# Nanobody swaps against a SinR family protein

The target was a SinR family protein from the Rhizobium/Agrobacterium group, possibly a single domain of it.

Target sequence: MAVFLVMLECEKVESYNRARKRIQPLVNCKLSGTTWLVEFDGDASELQQHLQEIILQNDSLFIAALNHDWASINMHLARRWLTEKRPTGPV

Starting binder, a 116-residue nanobody: QVQLQESGGGLVQAGGSLRLSCAASGNTSLIFFVGWYRQAPGKEREFVAGIIRGRSDSADSVKGRFTISRDNAKNTVYLQMNSLKPEDTAVYYCAADTEYSVHDYWGQGTQVTVSS

Structure prediction before any mutation:
């Protein structure tokens, strides 16, 4: 399992709602309305494939694997999510 | 937390108009998406119209007939429904999400019935 930063910019509200619905079942932490941390069993291109079916032509998607070298200010839930043991059972 | 309360539903003849209201309370400054869904009997809940950071959009099936707007001073979102058709008959739900949380917030729903 790897952790990814996922940024999604949607032109249409419908695209935003479909993307949320696809991300919500994954182990995730929302950083903002457009940005999530996502745990996924695969690489960035496999995660892209998981998400791209719901992305319209004018939407933007950026995915990067997150390693141990990160820093934050005033992102208490994200810091906690990244540093604490996550549940290993069914979600 | 955000609490949502809909009002303005009812019975209307085809061709008529209604305005739905969704009053938001709680941590309303954190709202990222707010909008309307509807669910007709035997059908899945579907998106109607919504607002993200001041951009608004509506589903193709209601575009040109329904308009979403927001009064920030009252923390209230409105759905103006014009040229109503019997197929618009549904329970209409206000929904929202916020920055920093995956939780979705829903109102209780308000019935709109459009008669022929």
């Amino acid at each position: 399992m790897a952790v990814f930063l996922v940024m999604l910019e949607c032109e249409k509200v419908e695209s935003y709602n479909r993307a949320r619905k696809r991300i919500q079942p994954l182990v995730n932490c929302k950083l903002s309305g457009t940005t999530w941390l996502v745990e996924f069993d695969g690489d960035a291109s496999e995660l892209q494939q998981h998400l791209q079916e719901i992305i319209l032509q004018n939407d933007s998607l950026f995915i990067a694997a997150l390693n141990h070298d990160w820093a934050s200010i005033n992102m208490h839930l994200a810091r906690r999510w990244l540093t604490e043991k996550r549940p290993t059972g069914p979600v | 937390q955000v609490q949502l309360q809909e009002s303005g539903g009812g019975l209307v003849q085809a061709g008529g108009s209604l305005r739905l209201s969704c009053a938001a309370s709680g941590n309303t400054s954190l709202i990222f998406f707010v909008g309307w869904y509807r669910q007709a009997p035997g059908k899945e809940r579907e998106f109607v119209a919504g607002i993200i950071r001041g951009r608004s959009d509506s589903a193709d099936s209601v575009k040109g007939r329904f308009t979403i707007s927001r009064d920030n001073a009252k923390n209230t979102v409105y759905l103006q429904m014009n040229s109503l058709k019997p197929e618009d008959t549904a329970v209409y739900y206000c929904a929202a999400d916020t920055e920093y949380s995956v939780h979705d917030y829903w109102g209780q729903g308000t019935q709109v019935t459009v008669s022929s």

The target site combined a helical face (Val13, Glu14, Tyr16, Asn17, Arg20, Gln24), strand residues (Glu9, Asn28, Lys30 to Ser32) and loops (Cys10 to Lys12, Gly33, Thr34). Numbering runs sequentially along each chain, not by an antibody scheme.

All structures and binding outcomes were computed, not measured. Each candidate carried swaps in the binder and was compared with the baseline, the best design up to that point.

## 1. D97T/Y100Q

The predicted verdict on D97T/Y100Q was sharply reduced binding. In CDR3, Asp97 had formed salt bridges with target Arg20 and Lys30 and hydrogen-bonded to target Tyr16, while Tyr100 lay against target Leu31. The candidate had no reliable pose, and neither swap could be blamed alone.

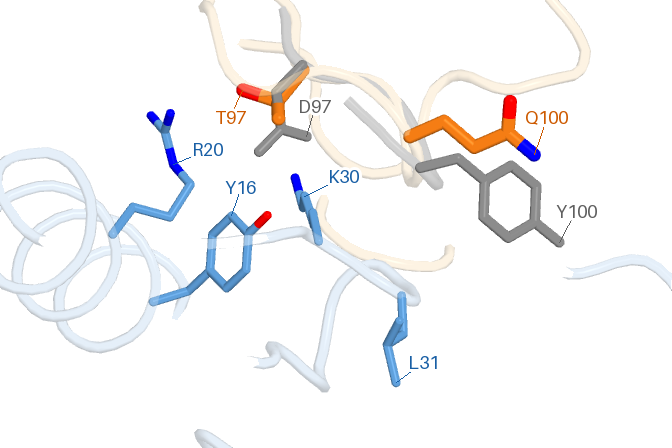
D97T/Y100Q overlaid on the earlier pose, with old side chains gray, new ones orange, and target Tyr16, Arg20, Lys30 and Leu31 blue. Dashes in these pictures mark polar contacts in a single prediction; some don't hold up in repeat predictions, and the text doesn't count them.

## 2. F33W/V102Q

With F33W/V102Q, predicted binding appeared enhanced. In CDR1, Trp33 kept phenylalanine's packing against target Val13, Tyr16 and Asn17 and added a hydrogen bond to Asn17. In CDR3, Val102 had only grazed the target, whereas Gln102 hydrogen-bonded to target Asn28 and rested on Lys30. Either polar gain could have helped, and both swaps entered the baseline.

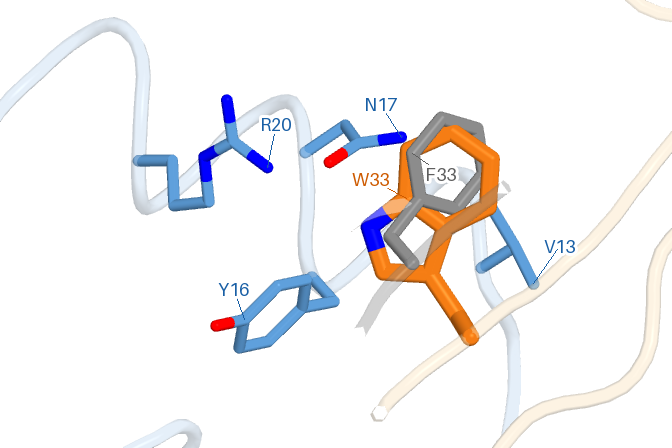
F33W beside target Val13, Tyr16, Asn17 and Arg20.

## 3. F32M/I52L

F32M/I52L left predicted affinity far below the baseline. Binder Phe32 had covered target Tyr16, Gly33 and Thr34, and Ile52 in CDR2 had touched target Lys12, Val13 and Tyr16. Both replacements were hydrophobic, yet no dependable pose emerged, suggesting that shape mattered around Tyr16.

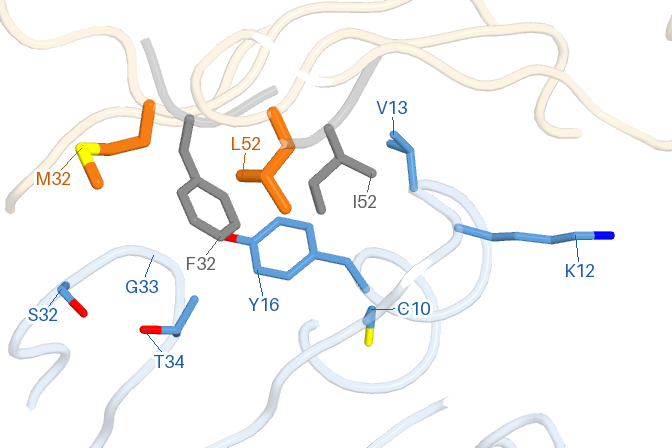
F32M/I52L with target Lys12, Val13, Tyr16, Gly33 and Thr34.

## 4. D57Y/S101N

The D57Y/S101N change was predicted to hurt binding badly. Tyrosine removed the charge that paired binder Asp57 with target Lys12, and asparagine replaced Ser101, which had hydrogen-bonded through backbone to target Lys30. The salt bridge was a plausible loss, but the complex was too uncertain to tell.

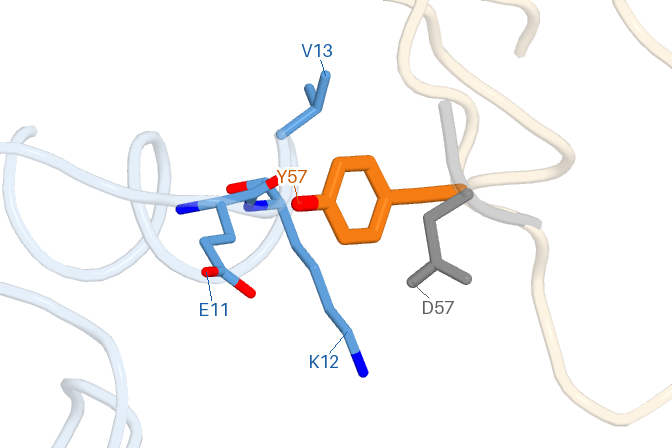
D57Y overlaid on the earlier pose, near target Glu11, Lys12 and Val13.

## 5. G50M/D57E

G50M/D57E on the binder sent predicted binding down. Met50 packed against target Val13, which glycine had hardly reached. Glu57 bonded to the Val13 backbone but lacked aspartate's salt bridge to target Lys12. Binder Trp33 also lost Val13 and Asn17, so added bulk may have displaced useful contacts.

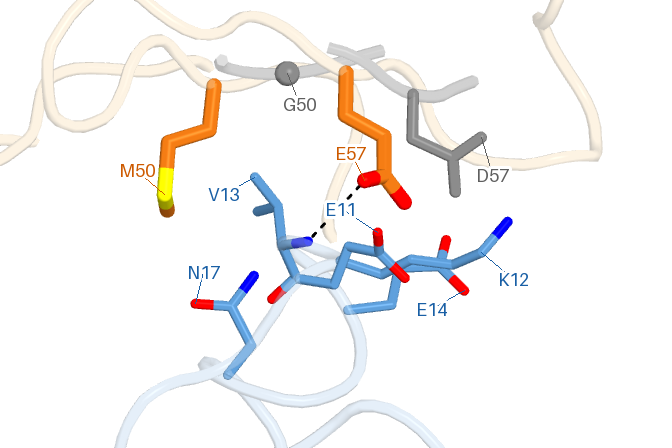
G50M/D57E with target Lys12, Val13, Glu14 and Asn17.

## 6. W33Q

The computed verdict on W33Q was essentially unchanged binding. Like tryptophan, Gln33 packed on target Val13 and Tyr16 and hydrogen-bonded to Asn17, though it no longer packed against that residue. A large ring seemed unnecessary here. The baseline kept Trp33.

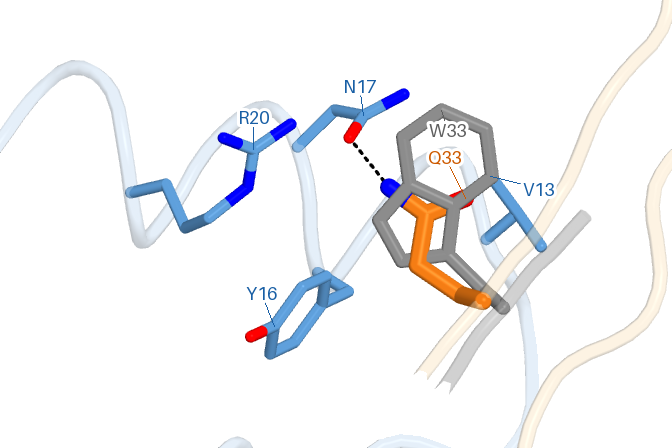
W33Q beside target Val13, Tyr16, Asn17 and Arg20.

## 7. Q102T

In the presence of Q102T, modelled binding appeared diminished. Thr102 still touched target Lys30 but lost the hydrogen bond to target Asn28. Glutamine's longer reach probably mattered, although CDR2 contacts shifted too.

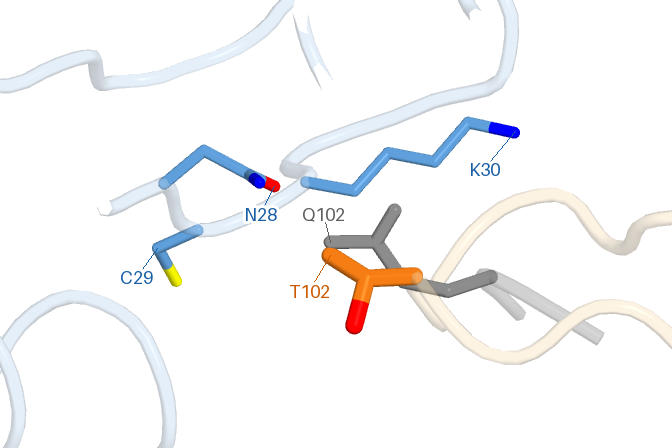
Q102T near target Asn28, Cys29 and Lys30.

## 8. W33V/E99H

W33V/E99H roughly retained the baseline's predicted affinity. Val33 held on to target Val13 and Tyr16 but gave up Asn17. In CDR3, His99 preserved glutamate's bonds to the target Gly33 backbone and added a backbone bond to Ser32. Both positions looked tolerant, though a gain could have masked a loss. Neither swap was kept.

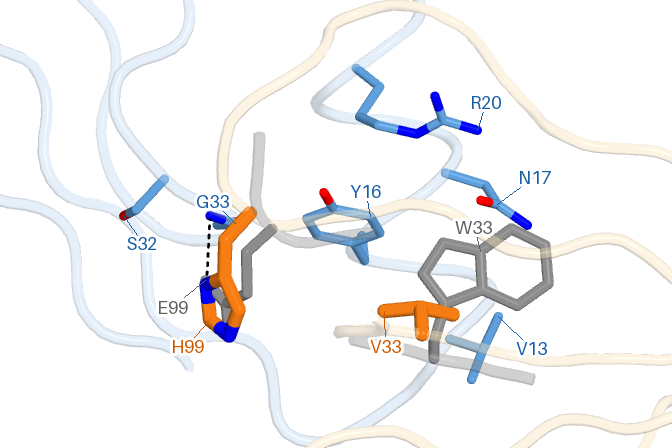
W33V/E99H with target Val13, Tyr16, Asn17, Ser32 and Gly33.

## 9. G50R/D97T

The G50R/D97T change severely hurt predicted binding. Arginine put a long, charged chain where binder Gly50 had skimmed target Val13, and threonine removed Asp97's salt bridges to target Arg20 and Lys30. No credible pose resulted, and again D97T had not been tested alone.

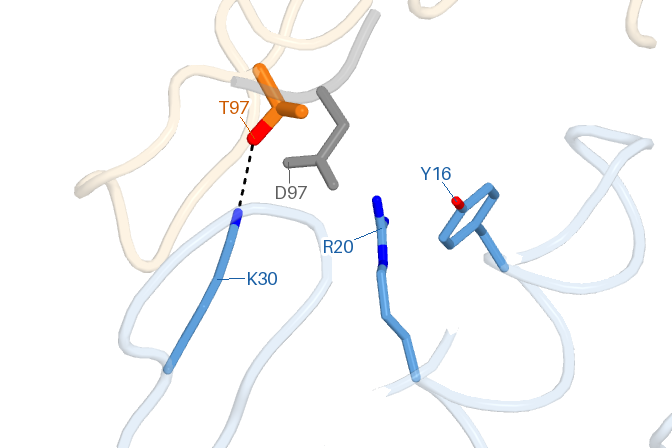
D97T near target Tyr16, Arg20 and Lys30.

## 10. D97L

D97L on the binder moved predicted binding up. Leu97 traded aspartate's salt bridges and hydrogen bond for packing against target Tyr16 and Arg20. The aromatic ring and arginine's aliphatic stem apparently suited a nonpolar partner, which also avoids the cost of stripping water from a charge. Leu97 joined the baseline.

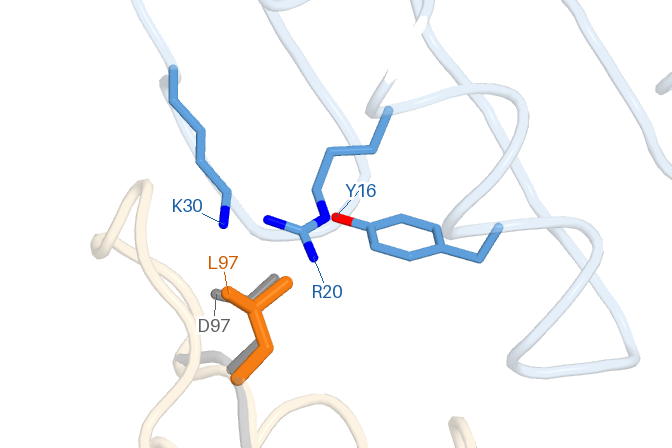
D97L near target Tyr16, Arg20 and Lys30.

## 11. F32Y/R55M

The predicted verdict on F32Y/R55M was reduced binding. Tyr32 kept phenylalanine's contacts with target Tyr16, Gly33 and Thr34, and Met55 in CDR2 lay against target Glu11 as arginine had. The contacts did not explain the drop.

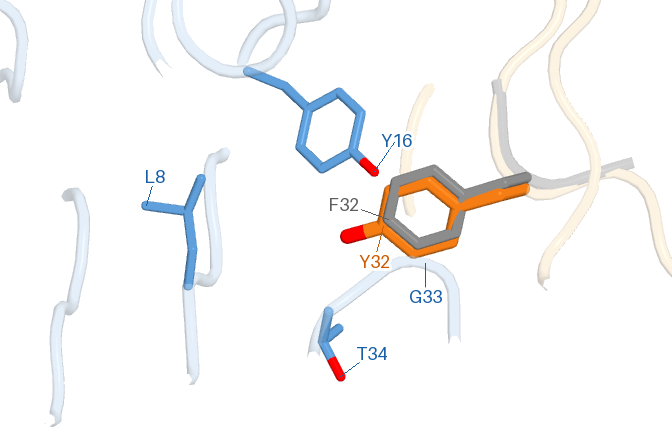
F32Y with target Leu8, Tyr16, Gly33 and Thr34.

## 12. Y100K

With Y100K, modelled binding appeared greatly diminished. Tyr100 had packed on target Leu31 and Ser32, whereas lysine only brushed target Lys30, Leu31 and Met75. The binder's Asp57 salt bridge also disappeared. A flexible, charged chain was probably a poor substitute for a ring on this strand.

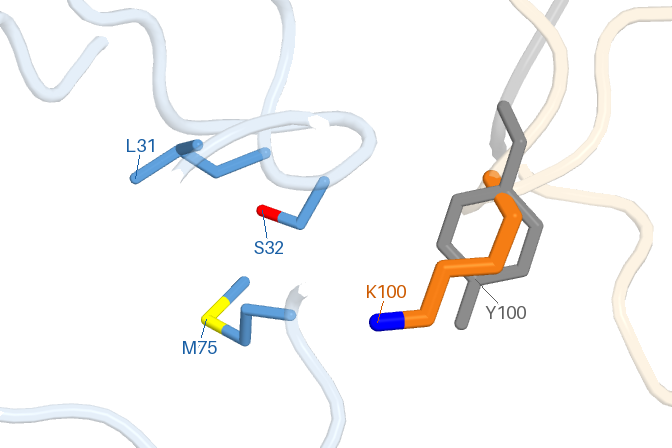
Y100K near target Leu31, Ser32 and Met75.

## 13. I52P/D57E

Predicted affinity for I52P/D57E fell far short of the baseline. Proline replaced the isoleucine lying against target Lys12, Val13 and Tyr16, and glutamate lengthened the binder's acidic partner for Lys12. Proline may have distorted CDR2, but no trustworthy pose was available to show it.

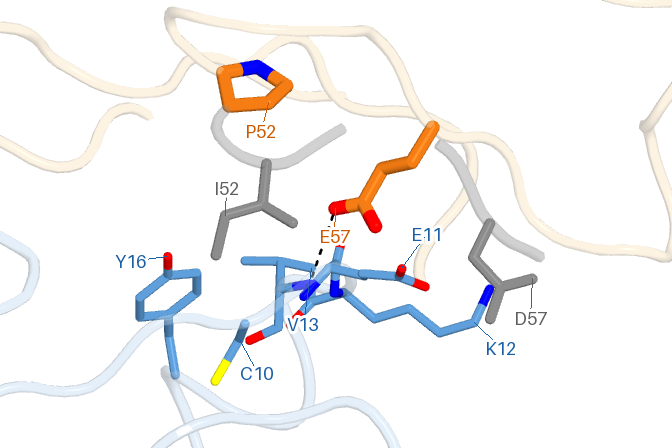
I52P/D57E with target Glu11, Lys12, Val13 and Tyr16.

## 14. I51V/S101A

The I51V/S101A change was predicted to hurt binding. Val51, like isoleucine, scarcely met target Val13, and Ala101 kept the backbone hydrogen bond to target Lys30. The salt bridge from binder Asp57 to target Lys12 was lost, hinting at an indirect effect.

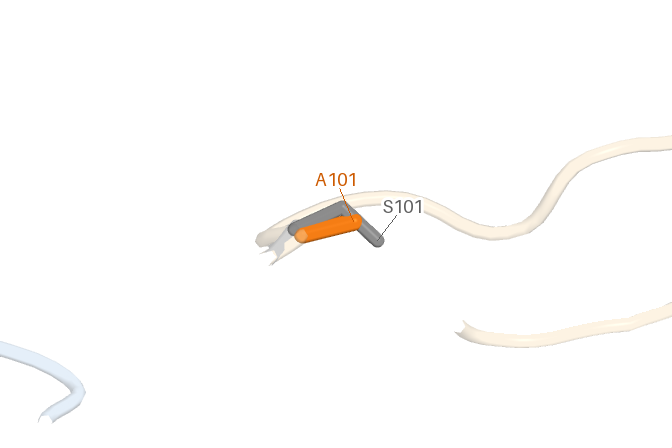
S101A, with no target residue close enough to draw.

## 15. S101D/H103D

S101D/H103D on the binder raised predicted binding. Asp101 kept the backbone bond to target Lys30, and Asp103 lightly touched target Arg20 and Gln24, where histidine had made no steady contact. No new salt bridge formed, but extra negative charge may have complemented this basic patch. Both swaps were carried forward.

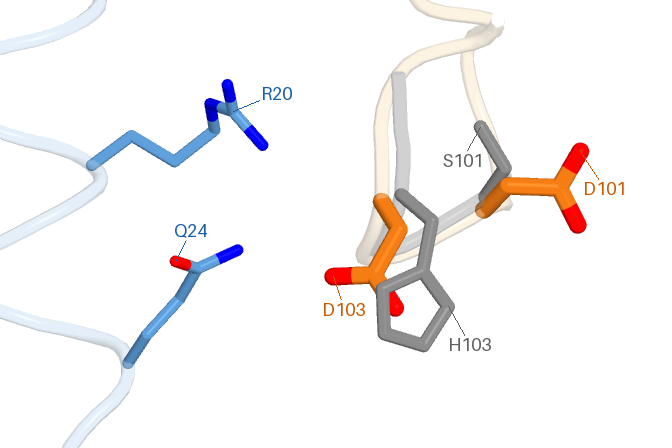
S101D/H103D near target Arg20 and Gln24.

## 16. G54D/Y100K

The computed verdict on G54D/Y100K was greatly reduced binding. Binder position 54 made no lasting contact before or after. Lys100 bonded to the target Leu31 backbone but lacked tyrosine's packing, and binder Gln102 lost its bond to target Asn28. This echoed the result for Y100K alone.

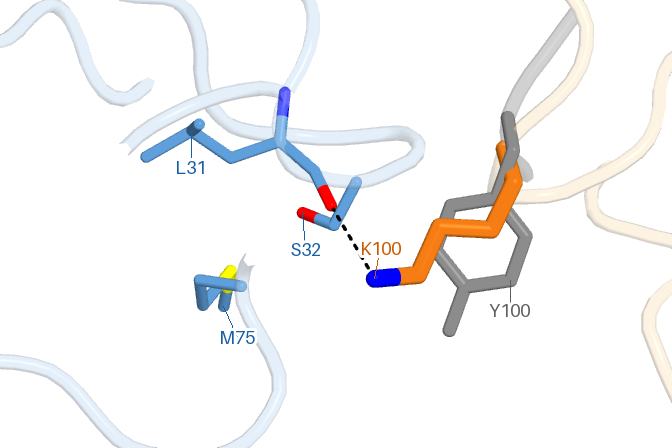
Y100K near target Leu31, Ser32 and Met75.

## 17. R53D/D101S

In the presence of R53D/D101S, predicted binding appeared much weaker, and the pose was unresolved. Arg53 in CDR2 had formed a salt bridge with target Glu9, which aspartate would be expected to repel. Ser101 had previously made the same backbone bond to target Lys30 as Asp101, so the charge reversal was the likelier, though unproven, cause.

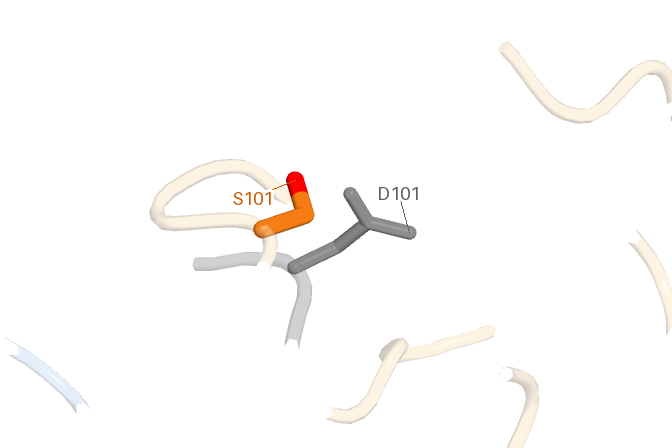
D101S, with no target residue near enough to show.

## 18. I52L/E99T

I52L/E99T left predicted affinity below the baseline. Leu52 extended isoleucine's packing to target Cys10 and Glu11. Thr99 touched target Ser32 and kept the backbone-to-backbone bond with Gly33, but lost glutamate's additional bond there. Binder Asp57 also lost its salt bridge, so broader packing apparently did not make up for the polar losses.

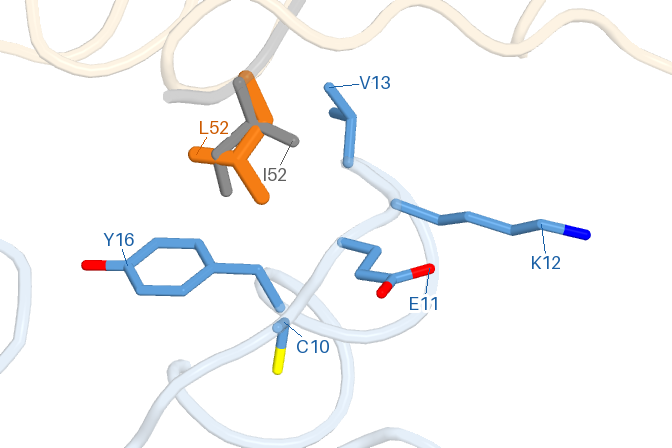
I52L with target Cys10, Glu11, Lys12, Val13 and Tyr16.

## What the predictions favor

The best design was candidate 15, carrying F33W/D97L/S101D/V102Q/H103D. Its interface was modelled with confidence, and its predicted binding was far better than the starting nanobody's.

Final sequence: QVQLQESGGGLVQAGGSLRLSCAASGNTSLIFWVGWYRQAPGKEREFVAGIIRGRSDSADSVKGRFTISRDNAKNTVYLQMNSLKPEDTAVYYCAALTEYDQDDYWGQGTQVTVSS

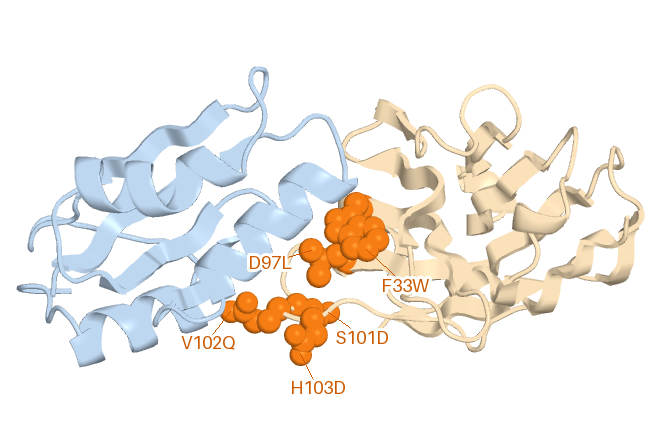
The final complex, with the target pale blue, the binder pale orange, and side chains that differ from the start as orange spheres.

The predictions favored nonpolar cover over target Val13 and Tyr16, supplied by binder Phe32, Trp33, Phe47, Ile52 and Leu97. Position 33 tolerated smaller side chains, and leucine outdid aspartate at 97 despite the basic neighbors.

Along the target strand, they favored the ring of binder Tyr100 on Leu31 and Ser32, and a long polar chain at 102 reaching Asn28. Binder positions 98, 99 and 101 held target Lys30 and Gly33 through backbone hydrogen bonds. Around this core, binder Arg53, Asp57 and Asp104 paired with target Glu9, Lys12 and Arg20 respectively, and aspartates at 101 and 103 were favored as a pair.

The clearest swaps to avoid were lysine at binder position 100 and threonine at 102. Bulk at 50, threonine at 97, charge reversal at 53, and replacements at 32, 52 or 57 also accompanied weaker predicted binding, but only in combinations, so their individual costs remained uncertain.